# A nanobody against a bifunctional riboflavin kinase/FMN adenylyltransferase

The target is a bifunctional riboflavin kinase/FMN adenylyltransferase from Rikenellaceae, possibly a single domain of it. The binder is a nanobody. All structures and binding effects described here come from computation, and none has been measured.

Target sequence: MRVFHGFDALPHFVRPAVTVGSYDGVHLGHRALIGRLIAEARANGGESIVLTFEPHPRITLGKAEGLRLLTTLDEKTALLEELGVDNVIVIPFDRAFSALSGEEFADDYLIGKVGAETLVAGYNHRFGHDRIDCDTLAASGRLRVVKVGPCRVDGEHVSSTVIRRLLDEGKTAEAELLLGYSLQTEK

Starting nanobody: QVQLVESGGGLVQAGGSLRLSCAASGFTVSTNAMWWYRQAPGKEREWVAAISGRSGFTWYADSVKGRFTISRDNAKNTVYLQMNSLKPEDTAVYYCNVRLISSRGALYDYWGQGTQVTVSA

A model of the two together, with the target as the first chain:
């Protein structure tokens, strides 16, 4: 797996499929989406790319009160490599980047810098400060958009928020079921 | 030399079962994500199932979920696809796949020659 910081020194990617998110914890819901990403990329001999953020967007936006990160950047990249992701782009998420519209992000970065052909995203994902949806991006005809439905375990939505709540309540075993791995890993 | 050799295909009646094998050499299946694809005549190659490296997480295409199971035997360096409740629409050549990174950082796809599965009505 190749890891890039920012967009300034990217190689040419072969028919890339991309996904964008914080992916904190790389939980079962994230893995379902990332599994679909890799499948879409490899079907046509292309590359998979995960775009993630450092720091977490809630930190940069001043919304980090009560935020408990589930993984360090190194832990997140190690989990992504295990799944078979080809490339990770770590976006330095500053105030200037947070001001982009969803269309500016798609046009200038996903297409212009990365050369993305396919976007794989959660069905409820929003892009840019204007919070445009996948259907808006798909209608532009610039990208093929693949939507991935929610991941559920025992009827409950898997999310980083649910996992953080379980950990705060001391329900470590239940949190590990949604993560799909043990939190006993040391550095 | 990286090699993938699929086996276990054949002719089976609808509702039957087959187990495919993918014998790997030149790399370790326990530390690399392994993938099954299939291709029917006149169709594009489609994903079927995958298993992750160390943790062994499994994923399935919706068309096979609940009927197919991917597994591995690390001692034999082999990946399996157990196919149950087979349907005529499962008729295809089945391929296993791995993607490896070279010493120079280039990504390489390795495919086996495939094994034919034919499901009769």
């Amino acid at each position: 797996m190749r890891v890039f910081h920012g967009f300034d020194a990217l190689p040419h990617f072969v028919r890339p499929a991309v996904t964008v998110g914080s992916y904190d914890g790389v939980h079962l819901g994230h893995r379902a989406l990332i599994g679909r990403l890799i499948a879409e990329a490899r079907a046509n001999g292309g590359e998979s790319i995960v775009l993630t953020f450092e720091p977490h967007p809630r930190i940069t936006l001043g919304k980090a009160e009560g935020l408990r990160l589930l993984t360090t950047l190194d832990e997140k990249t190690a989990l992504l490599e295990e799944l078979g992701v080809d490339n990770v782009i770590v976006i330095p998420f500053d105030r200037a980047f947070s001001a982009l519209s969803g269309e500016e992000f798609a046009d200038d970065y996903l297409i212009g810098k990365v050369g993305a052909e396919t976007l794989v995203a959660g069905y409820n994902h929003r892009f840019g400060h204007d919070r445009i949806d996948c259907d808006t991006l798909a209608a532009s005809g610039r990208l093929r958009v693949v939507k991935v439905g929610p991941c559920r375990v025992d009827g409950e939505h898997v999310s980083s928020t649910v996992i953080r709540r379980l950990l705060d309540e001391g329900k470590t075993a239940e949190a590990e079921l949604l993560l799909g791995y043990s939190l006993q890993t040391e550095k | 030399q990286v090699q993938l050799v699929e086996s276990g295909g054949g002719l089976v009646q609808a509702g039957g079962s087959l187990r495919l094998s993918c014998a790997a050499s030149g790399f370790t299946v326990s530390t690399n994500a392994m993938w099954w694809y299939r291709q029917a005549p006149g169709k594009e190659r489609e994903w079927v199932a995958a298993i992750s490296g160390r943790s062994g997480f499994t994923w399935y295409a919706d068309s096979v979920k609940g009927r197919f199971t991917i597994s591995r035997d690390n001692a034999k360096n082999t990946v399996y696809l157990q196919m149950n409740s087979l349907k005529p629409e499962d008729t295809a050549v089945y391929y296993c796949n791995v993607r490896l990174i070279s010493s120079r950082g280039a990504l390489y796809d390795y495919w086996g020659q495939g094994t034919q599965v034919t499901v009769s009505a």

Residues are numbered sequentially along each chain, not by an antibody scheme.

The starting design lies across a largely helical surface. Its Trp35 (CDR1), Trp47 (framework), Phe57 and Trp59 (both CDR2) cover the target's helical stretch from Arg31 to Arg42. CDR2 also meets a second helix, at the target's Glu82 and Leu83. From CDR3, Arg99 and Leu107 reach the region around the target's Asp86.

Each trial mutates the best design so far, called the reference, and is compared with it.

## Trial 1: Gly53Ala

Gly53, in CDR2, forms a backbone-to-backbone hydrogen bond with the target's Glu82. The mutation gives it a methyl group.

Predicted affinity rises. Ala53 keeps the hydrogen bond and now also rests against Glu82, although the binder's Ser55 loses its backbone bond to that residue. The methyl probably fills a small gap and may stiffen the loop. This variant becomes the reference.

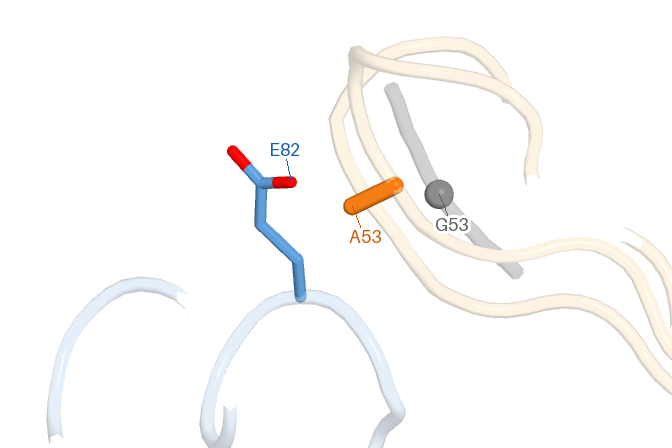
Gly53Ala beside the target's Glu82, with the old side chain in gray, the new one in orange and target residues in blue. In every panel, a dashed line is a polar contact in that particular model; a bond that most other predictions lack is treated as absent in the text.

## Trial 2: Ile101Val, Gly105Asn and Tyr108Arg

All three positions are in CDR3. Ile101 grazes the target's Met1, Gly105 grazes its Arg2, and Tyr108 has no lasting contact.

The combination is predicted to bind better. Val101 lies against Met1 and Arg2, Asn105 touches Arg2 and hydrogen-bonds to it through backbone, and Arg108 stays clear of the target. Elsewhere in the binder, Leu107 gains contact with Arg2, Trp35 reaches the target's Gly84, and Tyr37 bonds to its Arg42, while Ser55 loses its remaining hydrogen bond to Glu82.

A closer fit of CDR3 to the target's N-terminus is the likely reason, though no single mutation can be credited. All three are carried forward.

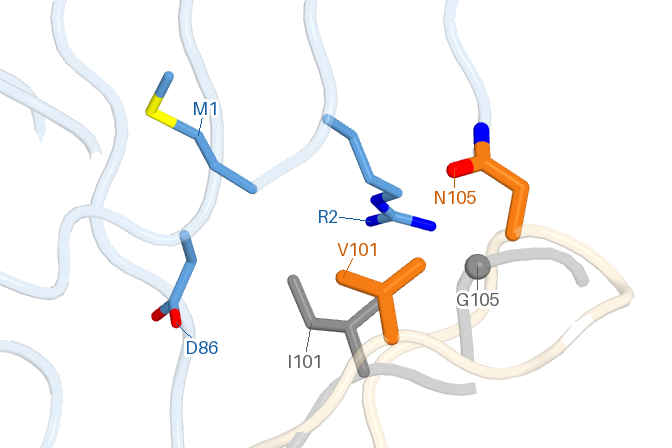
Ile101Val and Gly105Asn with the target's Met1, Arg2 and Asp86.

## Trial 3: Ala53His, Arg54Glu and Arg99Ala

The binder's Ala53 and Arg54 both lean on the target's Glu82. Arg99 forms a salt bridge with the target's Asp86, hydrogen-bonds to the backbone of Gly46, and lies against Arg42 despite their like charges.

The calculation strongly disfavors this variant and cannot place it reliably on the target. Alanine cannot reproduce the polar bonds of Arg99, Glu54 would put an acid beside Glu82, and histidine may crowd position 53. Any of these could be responsible, and none is kept.

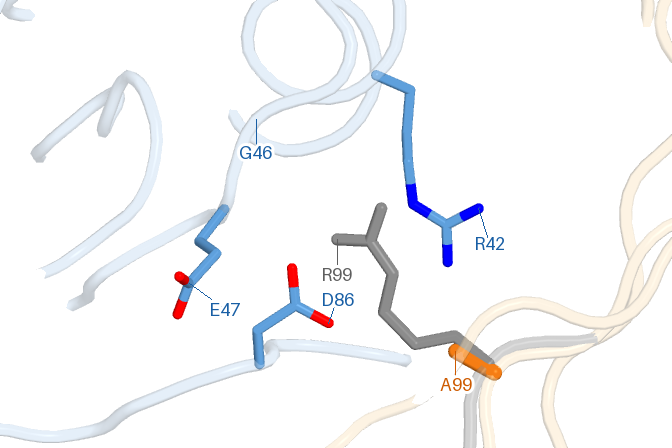
Arg99Ala laid onto the reference pose, with the target's Arg42, Gly46, Glu47 and Asp86.

## Trial 4: Arg99Gln, Leu107Glu and Asp109Gly

In CDR3, Arg99 pairs with the target's Asp86, Leu107 lies against its Arg2, Glu47 and Asp86, and Asp109 forms a salt bridge with its Arg42.

Predicted affinity falls steeply, and no dependable binding mode emerges. The mutations remove the charges needed for both salt bridges and bring a carboxylate toward Glu47 and Asp86, so a charge mismatch is a plausible cause. The reference stands.

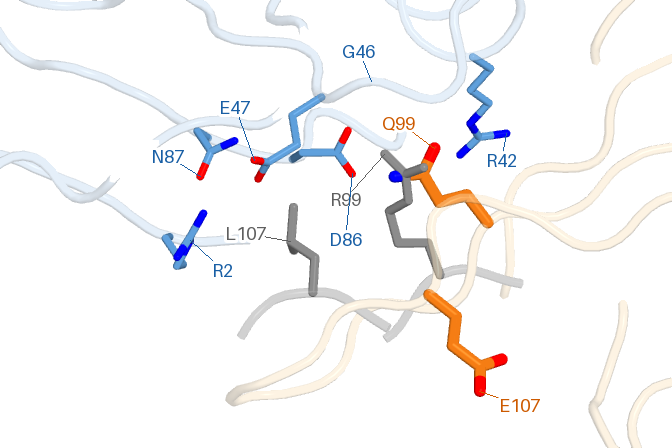
Arg99Gln and Leu107Glu with the target's Arg2, Arg42, Gly46, Glu47, Asp86 and Asn87.

## Trial 5: Ala33Ser, Ser55Asp and Asn105Tyr

Ala33, in CDR1, brushes the target's Glu82, Leu83 and Gly84. Ser55 now only skims Glu82, while Asn105 is bonded to the target's Arg2.

These mutations are predicted to impair binding severely, and the arrangement of the complex becomes uncertain. Asp55 could be repelled by Glu82, and a tyrosine ring may not fit beside Arg2, but their effects cannot be separated. The variant is dropped.

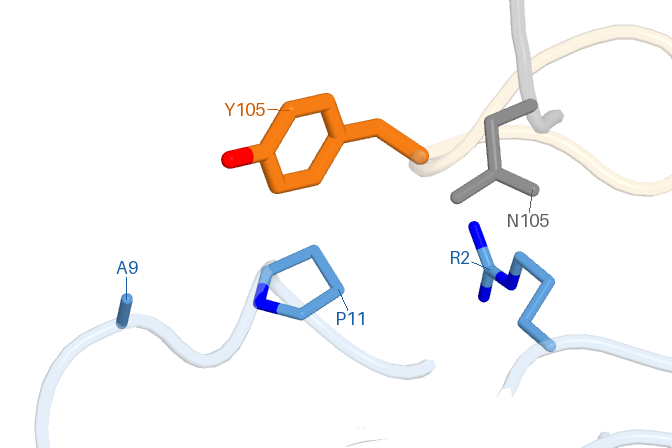
Asn105Tyr laid onto the reference pose, with the target's Arg2, Ala9 and Pro11.

## Trial 6: Ala53Asn

Ala53 meets the target's Glu82 through a backbone hydrogen bond and close packing. Here it alone changes, to a larger, polar residue.

Predicted affinity decreases sharply. Asn53 retains both interactions, and the only contact lost is between the binder's Arg54 and Glu82, which hardly explains so large a drop. One inference is that the site suits a methyl group but accommodates an amide poorly. Ala53 stays.

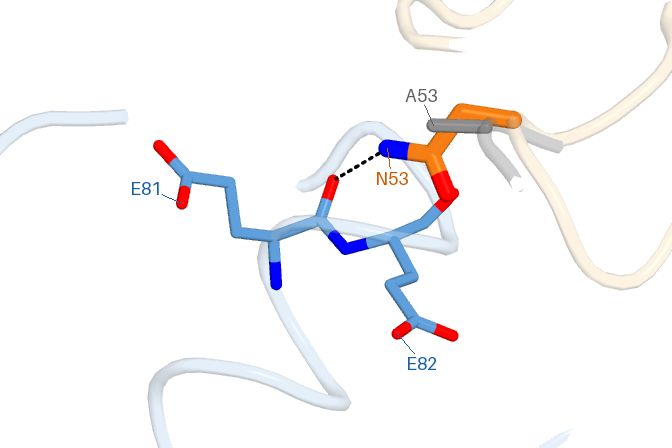
Ala53Asn with the target's Glu81 and Glu82.

## Trial 7: Phe57Met, Asn97Lys and Leu107Ile

In the reference, Phe57 rests on the target's Leu28 and Arg31, Asn97 hydrogen-bonds to its Arg42, and Leu107 touches its Arg2, Glu47 and Asp86.

The variant is predicted to bind far worse, with no trustworthy docked structure. Lys97 would set a positive charge against Arg42. Methionine gives up a flat aromatic face, and isoleucine branches closer to the backbone than leucine, so packing may suffer too. The reference is unchanged.

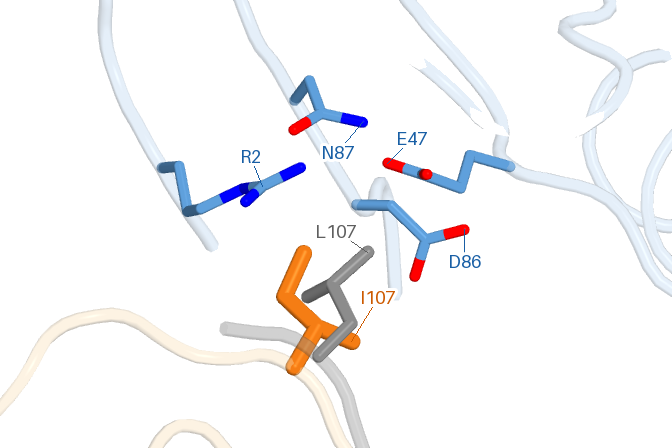
Leu107Ile laid onto the reference pose, with the target's Arg2, Glu47, Asp86 and Asn87.

## Trial 8: Ser55Arg

Ser55, in CDR2, makes only glancing contact with the target's Glu82. Arginine is much longer and positively charged.

The calculation disfavors the mutation. Arg55 does form a salt bridge and a backbone hydrogen bond with Glu82, and it touches the target's Tyr181, but it also approaches the positive Arg31. The binder's Trp35 loses Gly84, and Trp59 loses its hydrogen bond to the Arg31 backbone.

The contacts do not settle why the balance is negative in this setting, but a new salt bridge evidently does not guarantee a predicted gain. The reference keeps serine.

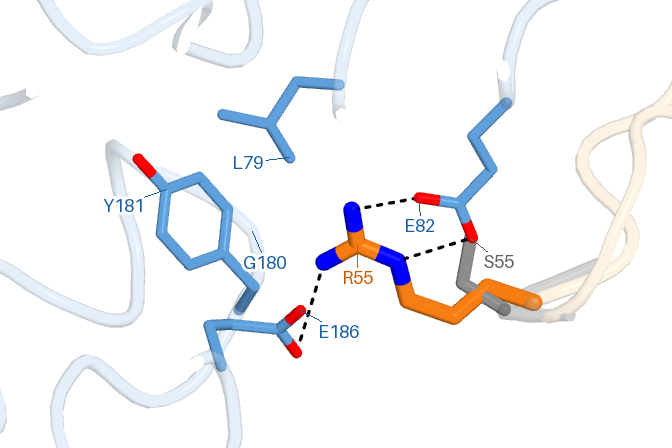
Ser55Arg with the target's Leu79, Glu82, Gly180, Tyr181 and Glu186.

## Trial 9: Ala33Leu, Phe57Leu and Arg99Lys

Ala33 sits at the edge of the target's Glu82, Leu83 and Gly84. Phe57 covers the target's Leu28 and Arg31, and Arg99 links its Gly46 and Asp86.

A large fall in predicted affinity follows, and the binder's placement is unresolved. Lysine keeps the charge at 99 but lacks the broad guanidinium group that can bond in several directions. Added bulk at 33 or the missing ring at 57 could matter as much. None is retained.

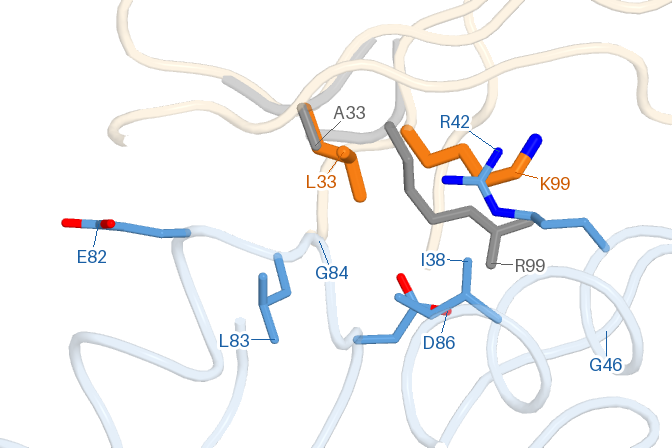
Arg99Lys and Ala33Leu laid onto the reference pose, with the target's Ile38, Arg42, Gly46, Glu82, Leu83, Gly84 and Asp86.

## Trial 10: Ala53Val, Asn105Asp and Ala106Val

Ala53 is bonded to the backbone of the target's Glu82. In CDR3, Asn105 bonds to the target's Arg2, and Ala106 lightly touches it.

Together they are predicted to impair binding greatly. Val53 still touches Glu82 but loses the backbone bond. Asp105 only grazes Arg2 despite its opposite charge, and Val106 makes no stable contact. The binder's Ser55 regains a bond to Glu82, but Trp35, Tyr37 and Ser52 lose their contacts with Gly84, Arg42 and Leu83, respectively.

Both loops appear to be seated less well, perhaps partly because valine crowds position 53. The reference remains.

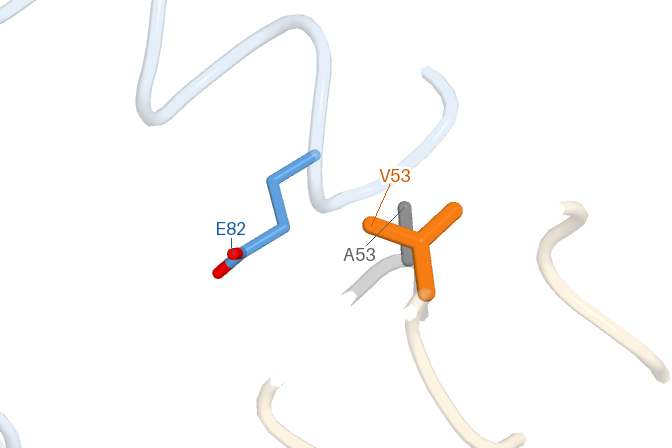
Ala53Val with the target's Glu82.

## Trial 11: Asn97Gln, Leu107Lys and Asp109Tyr

The binder's Asn97 and Asp109 hold the target's Arg42 by a hydrogen bond and a salt bridge, respectively. Leu107 lies against the target's Arg2, Glu47 and Asp86.

Predicted affinity drops a long way, and the calculation finds no convincing complex. Both partners of Arg42 change at once, one lengthened and the other neutralized, which may undo that pairing. Lys107 could suit the nearby acids but would also face Arg2. The variant is set aside.

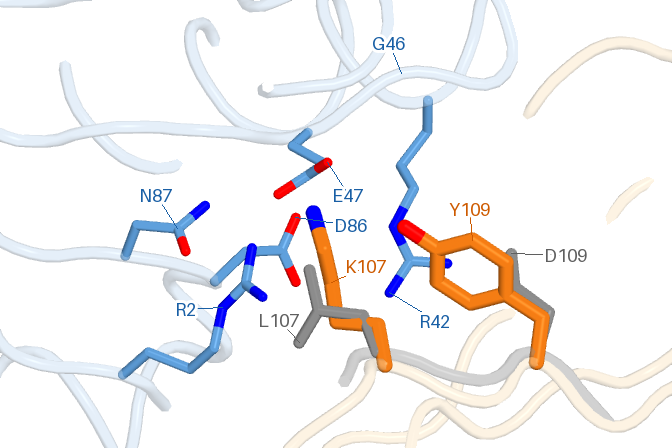
Leu107Lys and Asp109Tyr laid onto the reference pose, with the target's Arg2, Arg42, Gly46, Glu47, Asp86 and Asn87.

## Trial 12: Ala53Arg, Arg99Gly and Asn105Trp

These binder positions engage separate parts of the target: Ala53 at Glu82, Arg99 at Arg42, Gly46 and Asp86, and Asn105 at Arg2.

This set is heavily disfavored by the calculation, which leaves its orientation in doubt. Glycine removes the Asp86 salt bridge, while very large side chains replace compact ones at 53 and 105. Lost bonds and crowding probably both contribute. Nothing is carried forward.

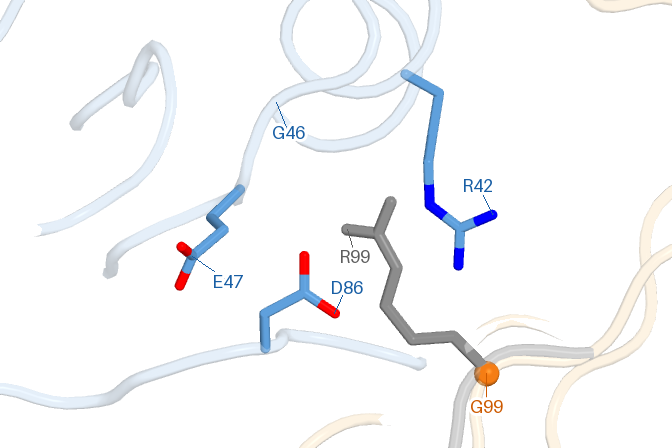
Arg99Gly laid onto the reference pose, with the target's Arg42, Gly46, Glu47 and Asp86.

## Trial 13: Ala53Val, Ser55Asp and Phe57Leu

All three lie in CDR2, where Ala53 fits against the target's Glu82, Ser55 brushes it, and Phe57 contacts the target's Leu28 and Arg31.

The design is predicted to bind much worse and has no well-defined position on the target. Branching at 53, an acid near Glu82 and a smaller side chain at 57 are all candidate causes. Since CDR3 is untouched, changes in CDR2 alone appear able to unsettle the complex. The reference holds.

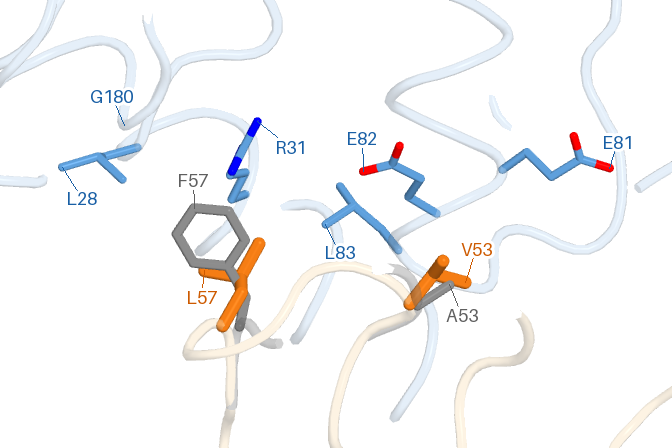
Phe57Leu and Ala53Val laid onto the reference pose, with the target's Leu28, Arg31, Glu81, Glu82, Leu83 and Gly180.

## Trial 14: Ser52Thr

Ser52, in CDR2, rests against the target's Leu83. Threonine keeps the hydroxyl and adds a methyl group.

Predicted affinity is essentially unchanged. Thr52 maintains the Leu83 contact, while the binder's Trp59 gains contact with the target's Ile38 and loses its bond to the Arg31 backbone. The methyl seems to be tolerated, with gain and loss roughly cancelling. The reference is not replaced.

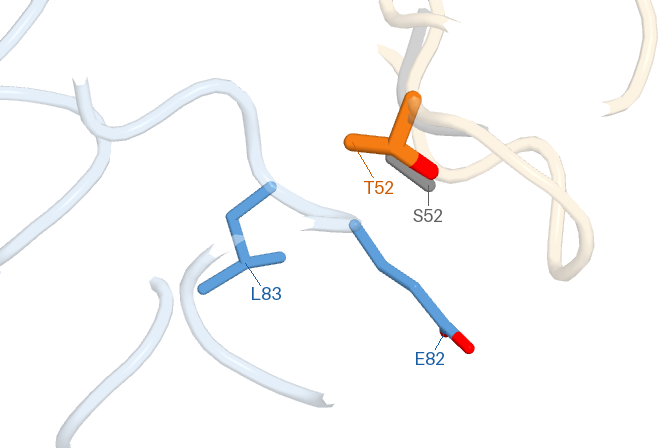
Ser52Thr with the target's Glu82 and Leu83.

## Trial 15: Ser52Thr, Ser55Arg and Ala106Glu

Ser52 touches the target's Leu83, while Ser55 and Ala106 lie at the fringes of its Glu82 and Arg2, respectively.

Predicted affinity increases. Thr52 stays on Leu83, and Glu106 only skims Arg2. Arg55 forms the same salt bridge and backbone bond with Glu82 as in trial 8, still near Arg31, but now bonds to the backbone of the target's Gly180 instead of touching Tyr181. The binder's Trp47 gains contact with Arg42, and Phe57 with Leu83. The Trp35 and Trp59 losses of trial 8 recur, so they do not explain the opposite outcomes.

Alone, Ser52Thr is neutral and Ser55Arg is disfavored. Threonine may help position the arginine, or Glu106 may add a longer-range attraction to Arg2, but these trials cannot distinguish the two. All three mutations are kept.

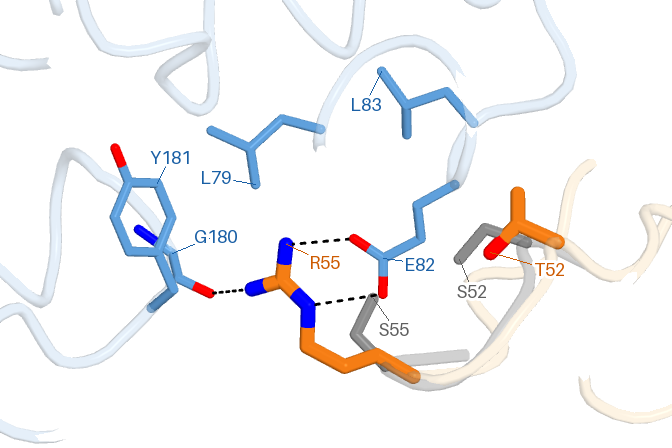
Ser55Arg and Ser52Thr with the target's Leu79, Glu82, Leu83, Gly180 and Tyr181.

## The final design

The design from trial 15 is the best overall. It carries Ser52Thr, Gly53Ala, Ser55Arg, Ile101Val, Gly105Asn, Ala106Glu and Tyr108Arg. It is predicted to bind far better than the start, and its interface is modelled with confidence.

Final nanobody: QVQLVESGGGLVQAGGSLRLSCAASGFTVSTNAMWWYRQAPGKEREWVAAITARRGFTWYADSVKGRFTISRDNAKNTVYLQMNSLKPEDTAVYYCNVRLVSSRNELRDYWGQGTQVTVSA

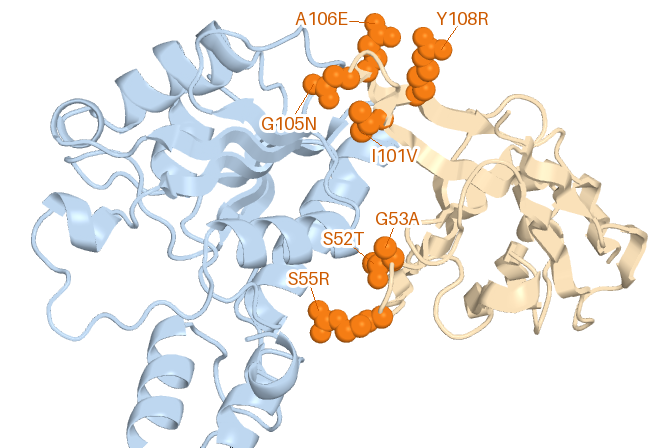
The whole final complex, with the target in pale blue, the binder in pale orange and side chains that differ from the start as orange spheres.

## What this target wants from a binder

The predictions favor an aromatic cover for the target's helical surface, supplied by the binder's Trp35, Trp47, Phe57 and Trp59. The tryptophans are never varied, so the case for them rests on contacts alone.

At the target's Glu82 and Leu83, the calculation prefers alanine at binder position 53, with its backbone hydrogen bond intact, and accepts serine or threonine at 52. Arginine at 55 is favored only in the company of Thr52 and Glu106.

Around the target's Arg42, Gly46 and Asp86, the favored designs keep Tyr37 and Asn97 as hydrogen-bond partners, Asp109 as an acid and Arg99 as the bridge to Asp86. At the target's N-terminus, they use the modestly sized Val101, Asn105 and Leu107.

The predictions argue against anything larger than alanine at 53, acids near Glu82 and bulky rings at 105. They also discourage replacing Phe57, Asn97, Arg99, Leu107 or Asp109. Apart from position 53, these warnings come entirely from combined mutations, so they mark risky changes without establishing the cost of each.